# A nanobody against a Streptomyces PDZ domain-containing protein

An arginine on a strand of the target, a PDZ domain-containing protein from Streptomyces sp. MZ04, lay within reach of all three CDR loops of the starting nanobody. Around it were further basic residues and several hydrophobic side chains.

Target sequence: MARPALGVEAVDAPGGPGALLVGVHSPGPGHTAGLVRGDVLLAFGKTRIGSAKGLAAAVAAAEPGRSVTLTVRHESGDRQFLSATPGFVT

Starting nanobody: QVQLVESGGGLVQSGDSLRLSCTASGRISSLDYMGWYRQAPGKRRELVADIDDGGGTVYADSVKGRFTISRDNTKDTVYLQMNSLKPEDTAVYYCNALSIEGPGQYWGKGTQVTVSS

Structure prediction before any mutation:
Amino acid sequence: MARPALGVEAVDAPGGPGALLVGVHSPGPGHTAGLVRGDVLLAFGKTRIGSAKGLAAAVAAAEPGRSVTLTVRHESGDRQFLSATPGFVT
Amino acid sequence: QVQLVESGGGLVQSGDSLRLSCTASGRISSLDYMGWYRQAPGKRRELVADIDDGGGTVYADSVKGRFTISRDNTKDTVYLQMNSLKPEDTAVYYCNALSIEGPGQYWGKGTQVTVSS
């Protein structure tokens, strides 16, 4: 059964909640949404992301092909909402 | 729509303290983050301090040890205590709030802080 994927690699954000992106696969849903290495993912849809495990769980529960709002904090400190459409993993 | 209103800015001397406050009002969803950004003339806007609804804080390196952010969730108000002010702290300070559920990000109109030597 196919499972949703965002196409990113993450670790726990140092010093705070969130998932720090250490890789963004190109091509991929994260790359298309505008995610870059160094972003901290704070929310996936309405689900608050506290860790890399939390991000993985939120992505796994998503419906593939359905747009999801991401809440990110960039390395600059600025926060942004992005729109991503998770893909499939077989 | 959420409105953010800042107060507490002004003109002070180097070494002085100021306390900024910012109150959110209007149609209220959960405000997951509240914080302060600043912009000096000719510079990009930068994060000063941020606080989540559970009290987790982030500070810019340039203000650590001198500034303290705090939050009163019962009043939807965020505070910035600014001690040991320096001329380089001179900027317009903007309140910011973010709701994951909204989703929405909101900005105040800013309050001027000027620190003379």

All structures and outcomes here were computed, so statements about binding describe predicted interface quality, untested by experiment. Numbering runs sequentially along each chain and follows no antibody scheme.

That arginine, target Arg79, began with a salt bridge to binder Asp50 and a hydrogen bond to binder Asn96. On a target loop, Arg48 paired with the binder's Asp32, Asp52 and Asp53. At each step, a script made substitutions in the current lead, the best design up to that point.

## Step 1: Gln50 and Leu104

With glutamine in place of Asp50 in CDR2 and leucine in place of Gly104 in CDR3, the nanobody was predicted to bind far worse. It could not be placed reliably on the target, so its new contacts were unknown. Losing the charge that paired with target Arg79 was a plausible cause, although the leucine may have contributed.

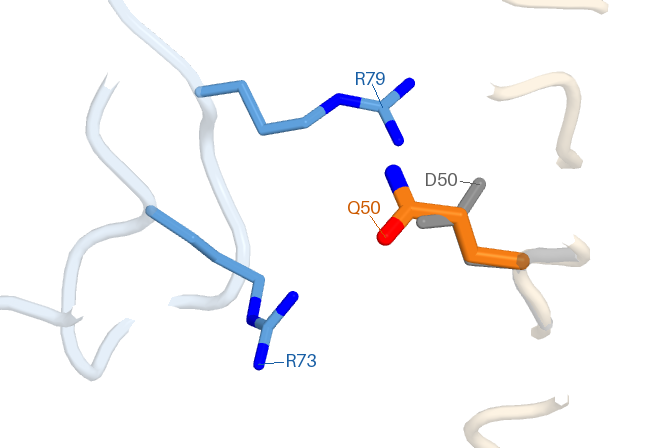
Glutamine in place of Asp50, overlaid on the earlier pose near target Arg73 and Arg79, with the old side chain gray, the new one orange and target residues blue. Dashes in these pictures mark polar contacts in a single prediction; only those that persist from model to model count as bonds in the text.

## Step 2: Leu32, Tyr101 and Phe104

Leucine in place of Asp32 in CDR1, with tyrosine in place of Glu101 and phenylalanine in place of Gly104 in CDR3, left the modelled interaction about as strong as before. Leu32 lay against target Arg48 without the old salt bridge, while Tyr101 packed against target Lys46. Elsewhere, binder Asp50 gained a salt bridge to target Arg73, and binder Gln105 lost its hydrogen bond to the target backbone. Gains and losses may have cancelled, and the starting design remained the current lead.

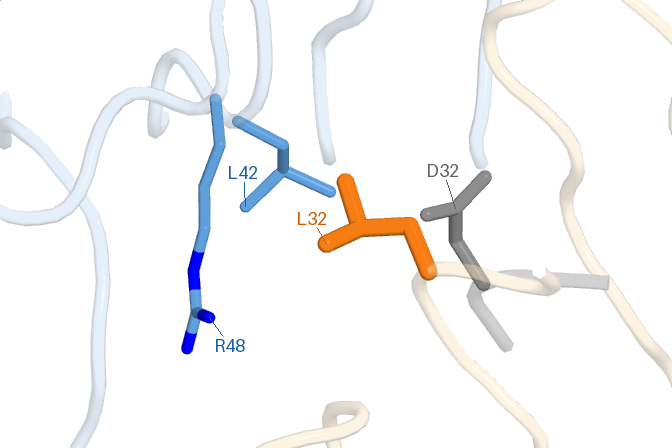
Leucine in place of Asp32, beside target Leu42 and Arg48.

## Step 3: Phe33, Asn52 and Glu103

Phenylalanine in place of Tyr33 (CDR1), asparagine in place of Asp52 (CDR2) and glutamate in place of Pro103 (CDR3) were together predicted to stabilize the complex. Phe33 kept the tyrosine's packing against target Leu42 and Arg79 and also reached Arg48. Asn52 gave up the salt bridge to that residue. Glu103 traded the proline's contact with target Phe81 for packing and a hydrogen bond at target Thr69, whose hydroxyl suits a carboxylate. No substitution could be credited alone, and all three were carried forward.

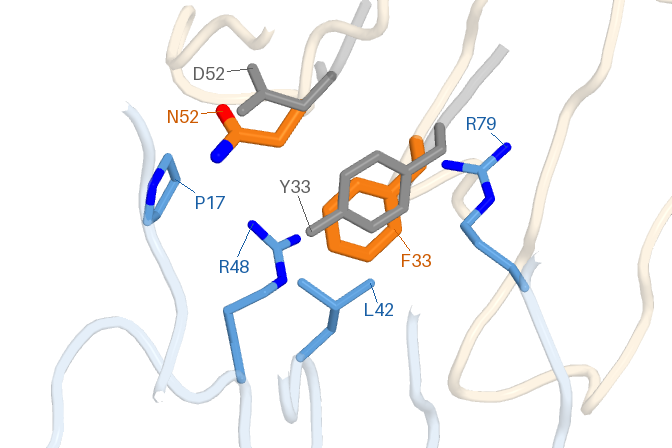
Phenylalanine in place of Tyr33 and asparagine in place of Asp52, with target Pro17, Leu42, Arg48 and Arg79.

## Step 4: Leu33 and Val100

With leucine in place of Phe33 and valine in place of Ile100 in CDR3, the modelled interaction got weaker. Valine preserved the contacts with target Ala43 and Lys46, but leucine held only target Arg79, losing Leu42 and Arg48. This pointed to the missing ring as the likelier cost.

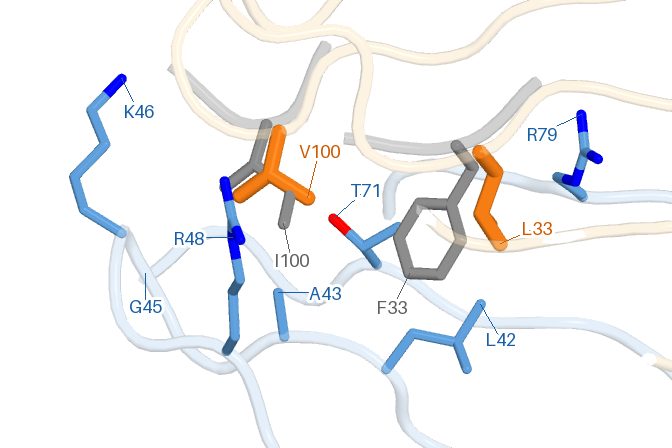
Leucine in place of Phe33 and valine in place of Ile100, among target residues including Leu42, Ala43, Lys46, Arg48 and Arg79.

## Step 5: Lys32, Tyr33 and Phe52

A variant with lysine in place of Asp32, tyrosine in place of Phe33 and phenylalanine in place of Asn52 was predicted to bind much worse. Both rings packed against target Arg48, and Tyr33 hydrogen-bonded to the backbone of target Leu42. Lys32, however, lost the salt bridge to Arg48 and found no lasting partner. A positive charge near that arginine may have outweighed the added contacts.

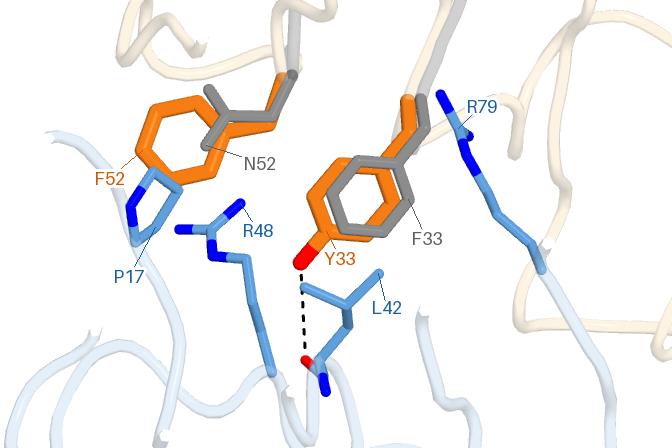
Tyrosine in place of Phe33 and phenylalanine in place of Asn52, with target Pro17, Leu42, Arg48 and Arg79.

## Step 6: Glu32 and Met33

Glutamate in place of Asp32 and methionine in place of Phe33 made little difference to predicted binding, and neither was kept. Glu32 touched target Arg48 without a salt bridge. Met33 lost Arg48 but still covered target Leu42 and Arg79, suggesting that a long, flexible hydrophobic chain could do much of the ring's work.

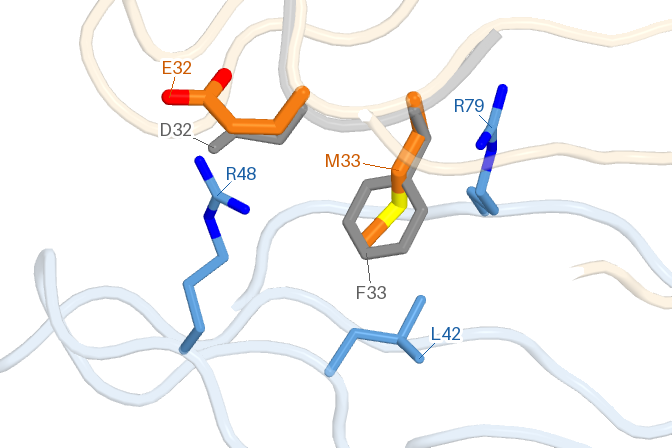
Glutamate in place of Asp32 and methionine in place of Phe33, near target Leu42, Arg48 and Arg79.

## Step 7: Val34

Valine in place of Met34 in CDR1 made the modelled interaction stronger and became part of the current lead. Methionine had made no persistent target contact, and valine only grazed target Arg79, so direct contacts hardly explained the gain. Binder Glu101 did acquire a salt bridge to target Lys46, perhaps because the smaller, branched residue altered how the loops sat.

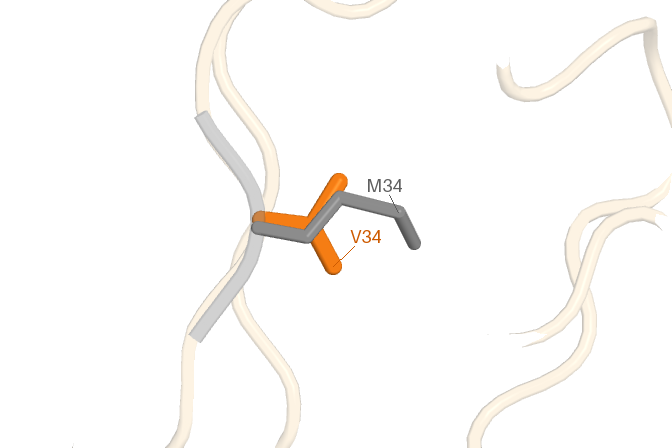
Valine in place of Met34, with no target residue near enough to show.

## Step 8: Glu35, Lys54 and Ser57

Glutamate in place of Gly35 in CDR1, with lysine in place of Gly54 and serine in place of Thr57 in CDR2, was predicted to destabilize the complex severely. No dependable arrangement of the two proteins emerged. The original residues had lightly brushed target Arg79, Arg48 and the Gly15 to Pro17 loop, respectively. Crowding by Glu35 or repulsion between Lys54 and target Arg48 could have been responsible.

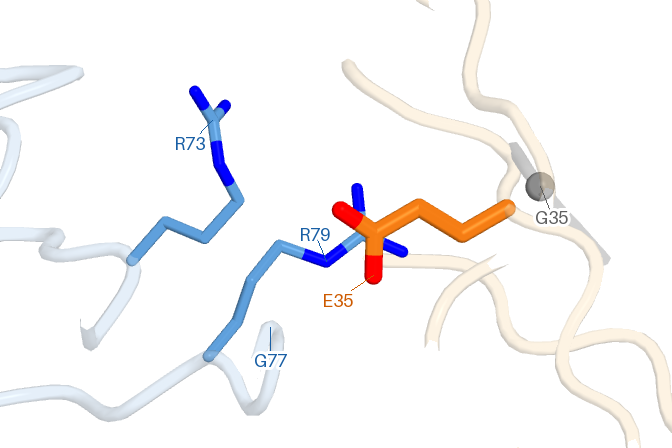
Glutamate in place of Gly35, overlaid on the earlier pose near target Arg73, Gly77 and Arg79.

## Step 9: Tyr50

With tyrosine in place of Asp50 as its only substitution, the nanobody was predicted to bind worse. The ring packed against target Arg73 and Arg79, and the residue hydrogen-bonded to Arg73, but the salt bridge to Arg79 was gone. Charge pairing appeared to be worth more here than extra surface.

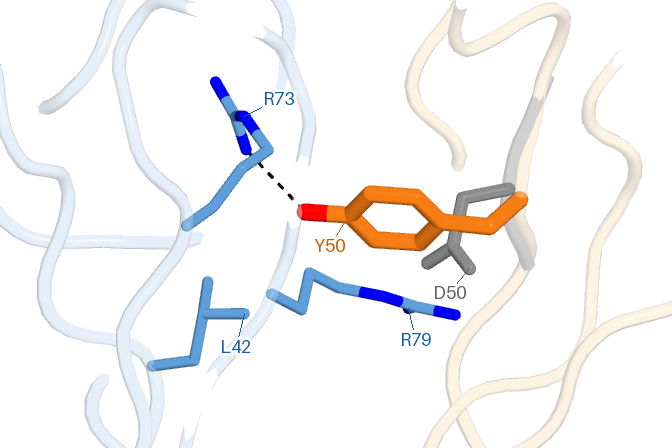
Tyrosine in place of Asp50, with target Leu42, Arg73 and Arg79.

## Step 10: Leu102

Leucine in place of Gly102 in CDR3 left predicted binding essentially unchanged and was not retained. Neither residue stayed in touch with the target, so the added hydrophobic surface apparently had nothing to cover. Next door, binder Glu101 exchanged packing against target Lys46 for a backbone hydrogen bond.

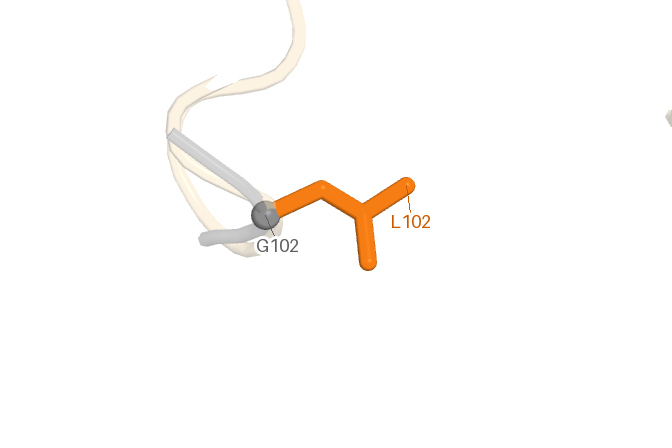
Leucine in place of Gly102, with no target residue within drawing range.

## Step 11: Leu33 and Ser50

Given leucine in place of Phe33 and serine in place of Asp50, the modelled interaction got far weaker, and the nanobody's position became uncertain. The pair removed both the ring against target Leu42 and Arg48 and the charge facing target Arg79. The result agreed with steps 4 and 9, though the two effects could not be separated.

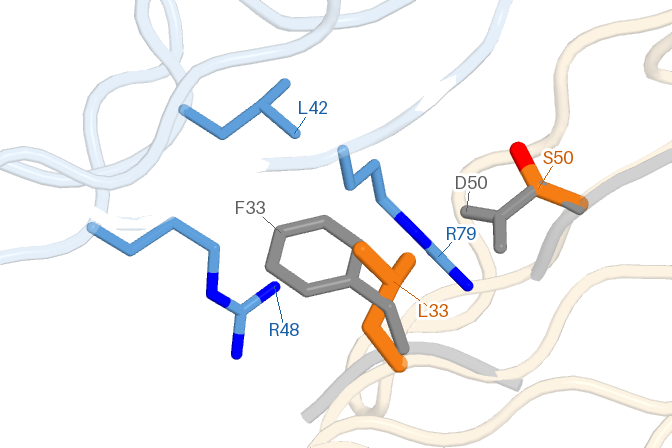
Leucine in place of Phe33 and serine in place of Asp50, overlaid on the earlier pose with target Leu42, Arg48 and Arg79.

## Step 12: Ser53 and Arg104

Serine in place of Asp53 in CDR2 and arginine in place of Gly104 gave a design that was predicted to bind better, and it became the current lead. Ser53 met target Arg48 with a hydrogen bond instead of a salt bridge, while Arg104, like the glycine, only skimmed target Phe81. These contacts did not explain the gain, but they suggested that position 53 needed no charge.

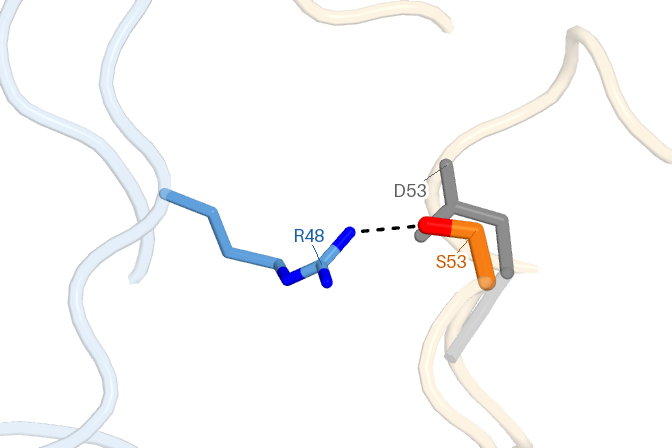
Serine in place of Asp53, beside target Arg48.

## Step 13: Trp32, Trp50 and Ile99

Tryptophan in place of both Asp32 and Asp50, with isoleucine in place of Ser99 in CDR3, was predicted to destabilize the complex greatly. The model settled on no trustworthy placement. In the current lead, binder Asp32 and Ser99 made only glancing contacts, so the main suspect was the bulky, neutral ring where Asp50 had paired with target Arg79.

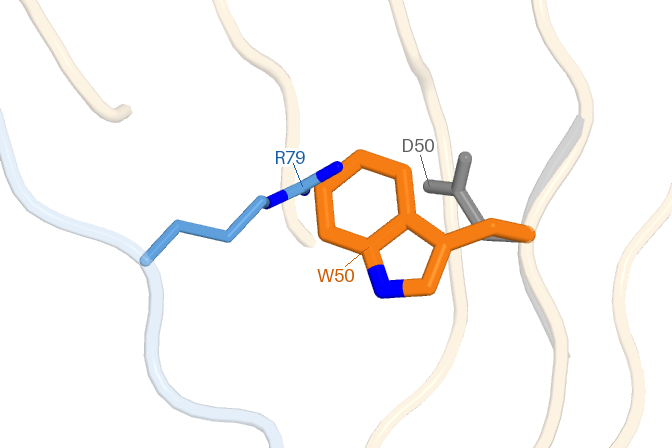
Tryptophan in place of Asp50, overlaid on the earlier pose beside target Arg79.

## Step 14: Asp54 and Lys104

With aspartate in place of Gly54 and lysine in place of Arg104, the modelled interaction held about level, and the current lead stood. Binder Asp54 and Asp32 both gained salt bridges to target Arg48, while Lys104 stayed at the fringe of target Phe81. More charge pairing at Arg48 seemed to add little, possibly because charged groups pay to shed water.

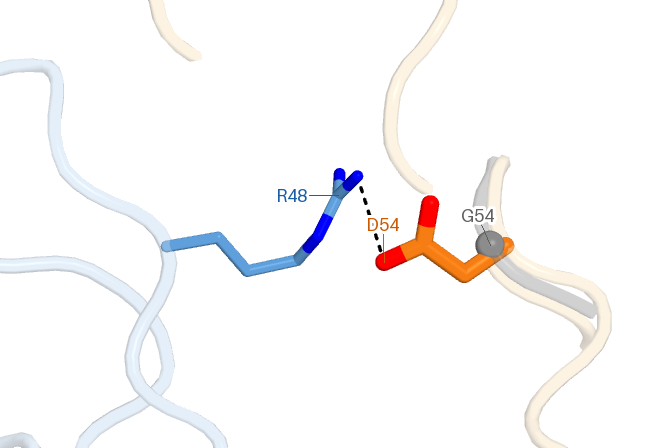
Aspartate in place of Gly54, beside target Arg48.

## Step 15: Glu100 and Glu105

Carrying glutamate in place of both Ile100 and Gln105 in CDR3, the nanobody was predicted to bind far worse, with no reliable bound structure. Ile100 had rested against target Ala43, Lys46 and Arg48, and Gln105 had hydrogen-bonded to the backbone of target Arg79. Despite the basic surroundings, carboxylates were probably poor replacements for nonpolar packing and for an amide that can donate hydrogen bonds.

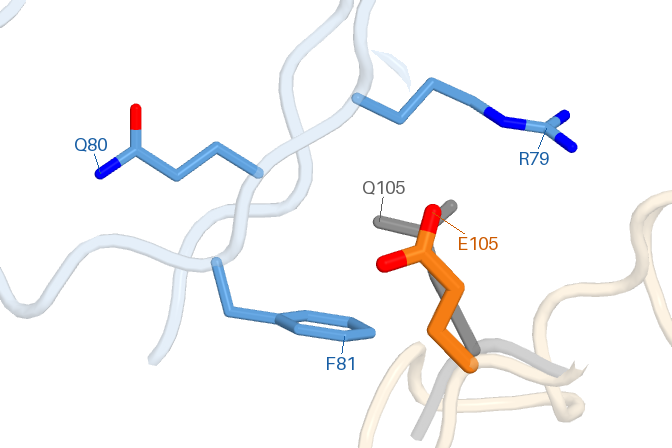
Glutamate in place of Gln105, overlaid on the earlier pose near target Arg79, Gln80 and Phe81.

## Step 16: Glu32, Glu54 and Leu56

Glutamate in place of both Asp32 and Gly54, with leucine in place of Gly56 in CDR2, weakened the modelled interaction. Both glutamates formed salt bridges to target Arg48, and Leu56 leaned on target Pro17, but binder Phe33 lost its packing against Arg48. The longer acids may have drawn the arginine away from the ring.

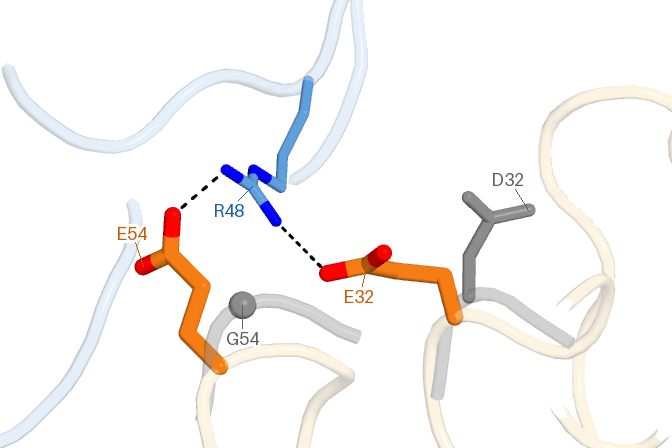
Glutamate in place of Asp32 and of Gly54, around target Arg48.

## The final design

The design from step 12 was the best overall and was predicted to bind far better than the start, with a confidently modelled interface. It carried Phe33, Val34, Asn52, Ser53, Glu103 and Arg104.

Final nanobody: QVQLVESGGGLVQSGDSLRLSCTASGRISSLDFVGWYRQAPGKRRELVADINSGGGTVYADSVKGRFTISRDNTKDTVYLQMNSLKPEDTAVYYCNALSIEGERQYWGKGTQVTVSS

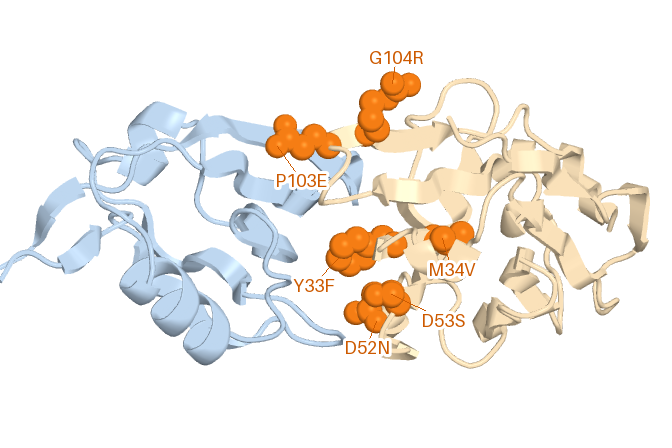
The whole final complex, with the target pale blue, the binder pale orange and side chains that differ from the start as orange spheres.

## What this target wants from a binder

The predictions favored aspartate at binder position 50, facing target Arg79. Every variant without it fared worse, although only tyrosine was tested alone. Binder Asn96 and Gln105 hydrogen-bonded to the same arginine, and framework Tyr37 to the backbone of target Gly77.

Around these polar contacts, the favored designs had hydrophobic side chains: Phe33 against target Leu42 and Arg48, the never-varied Leu98 against target Thr71, Arg79 and Phe81, and Ile100 against target Ala43 and Lys46. Valine at position 34 helped on its own, probably indirectly. Binder Glu101 and Glu103 met target Lys46 and Thr69, though their separate worth was not established.

The predictions argued against leucine at binder position 33, lysine at 32 or 54, and glutamate at 35, 100 or 105, each seen only alongside other substitutions. They also gave no reward for surrounding target Arg48 with more acids, favoring designs that met it with nonpolar packing and a neutral hydrogen bond.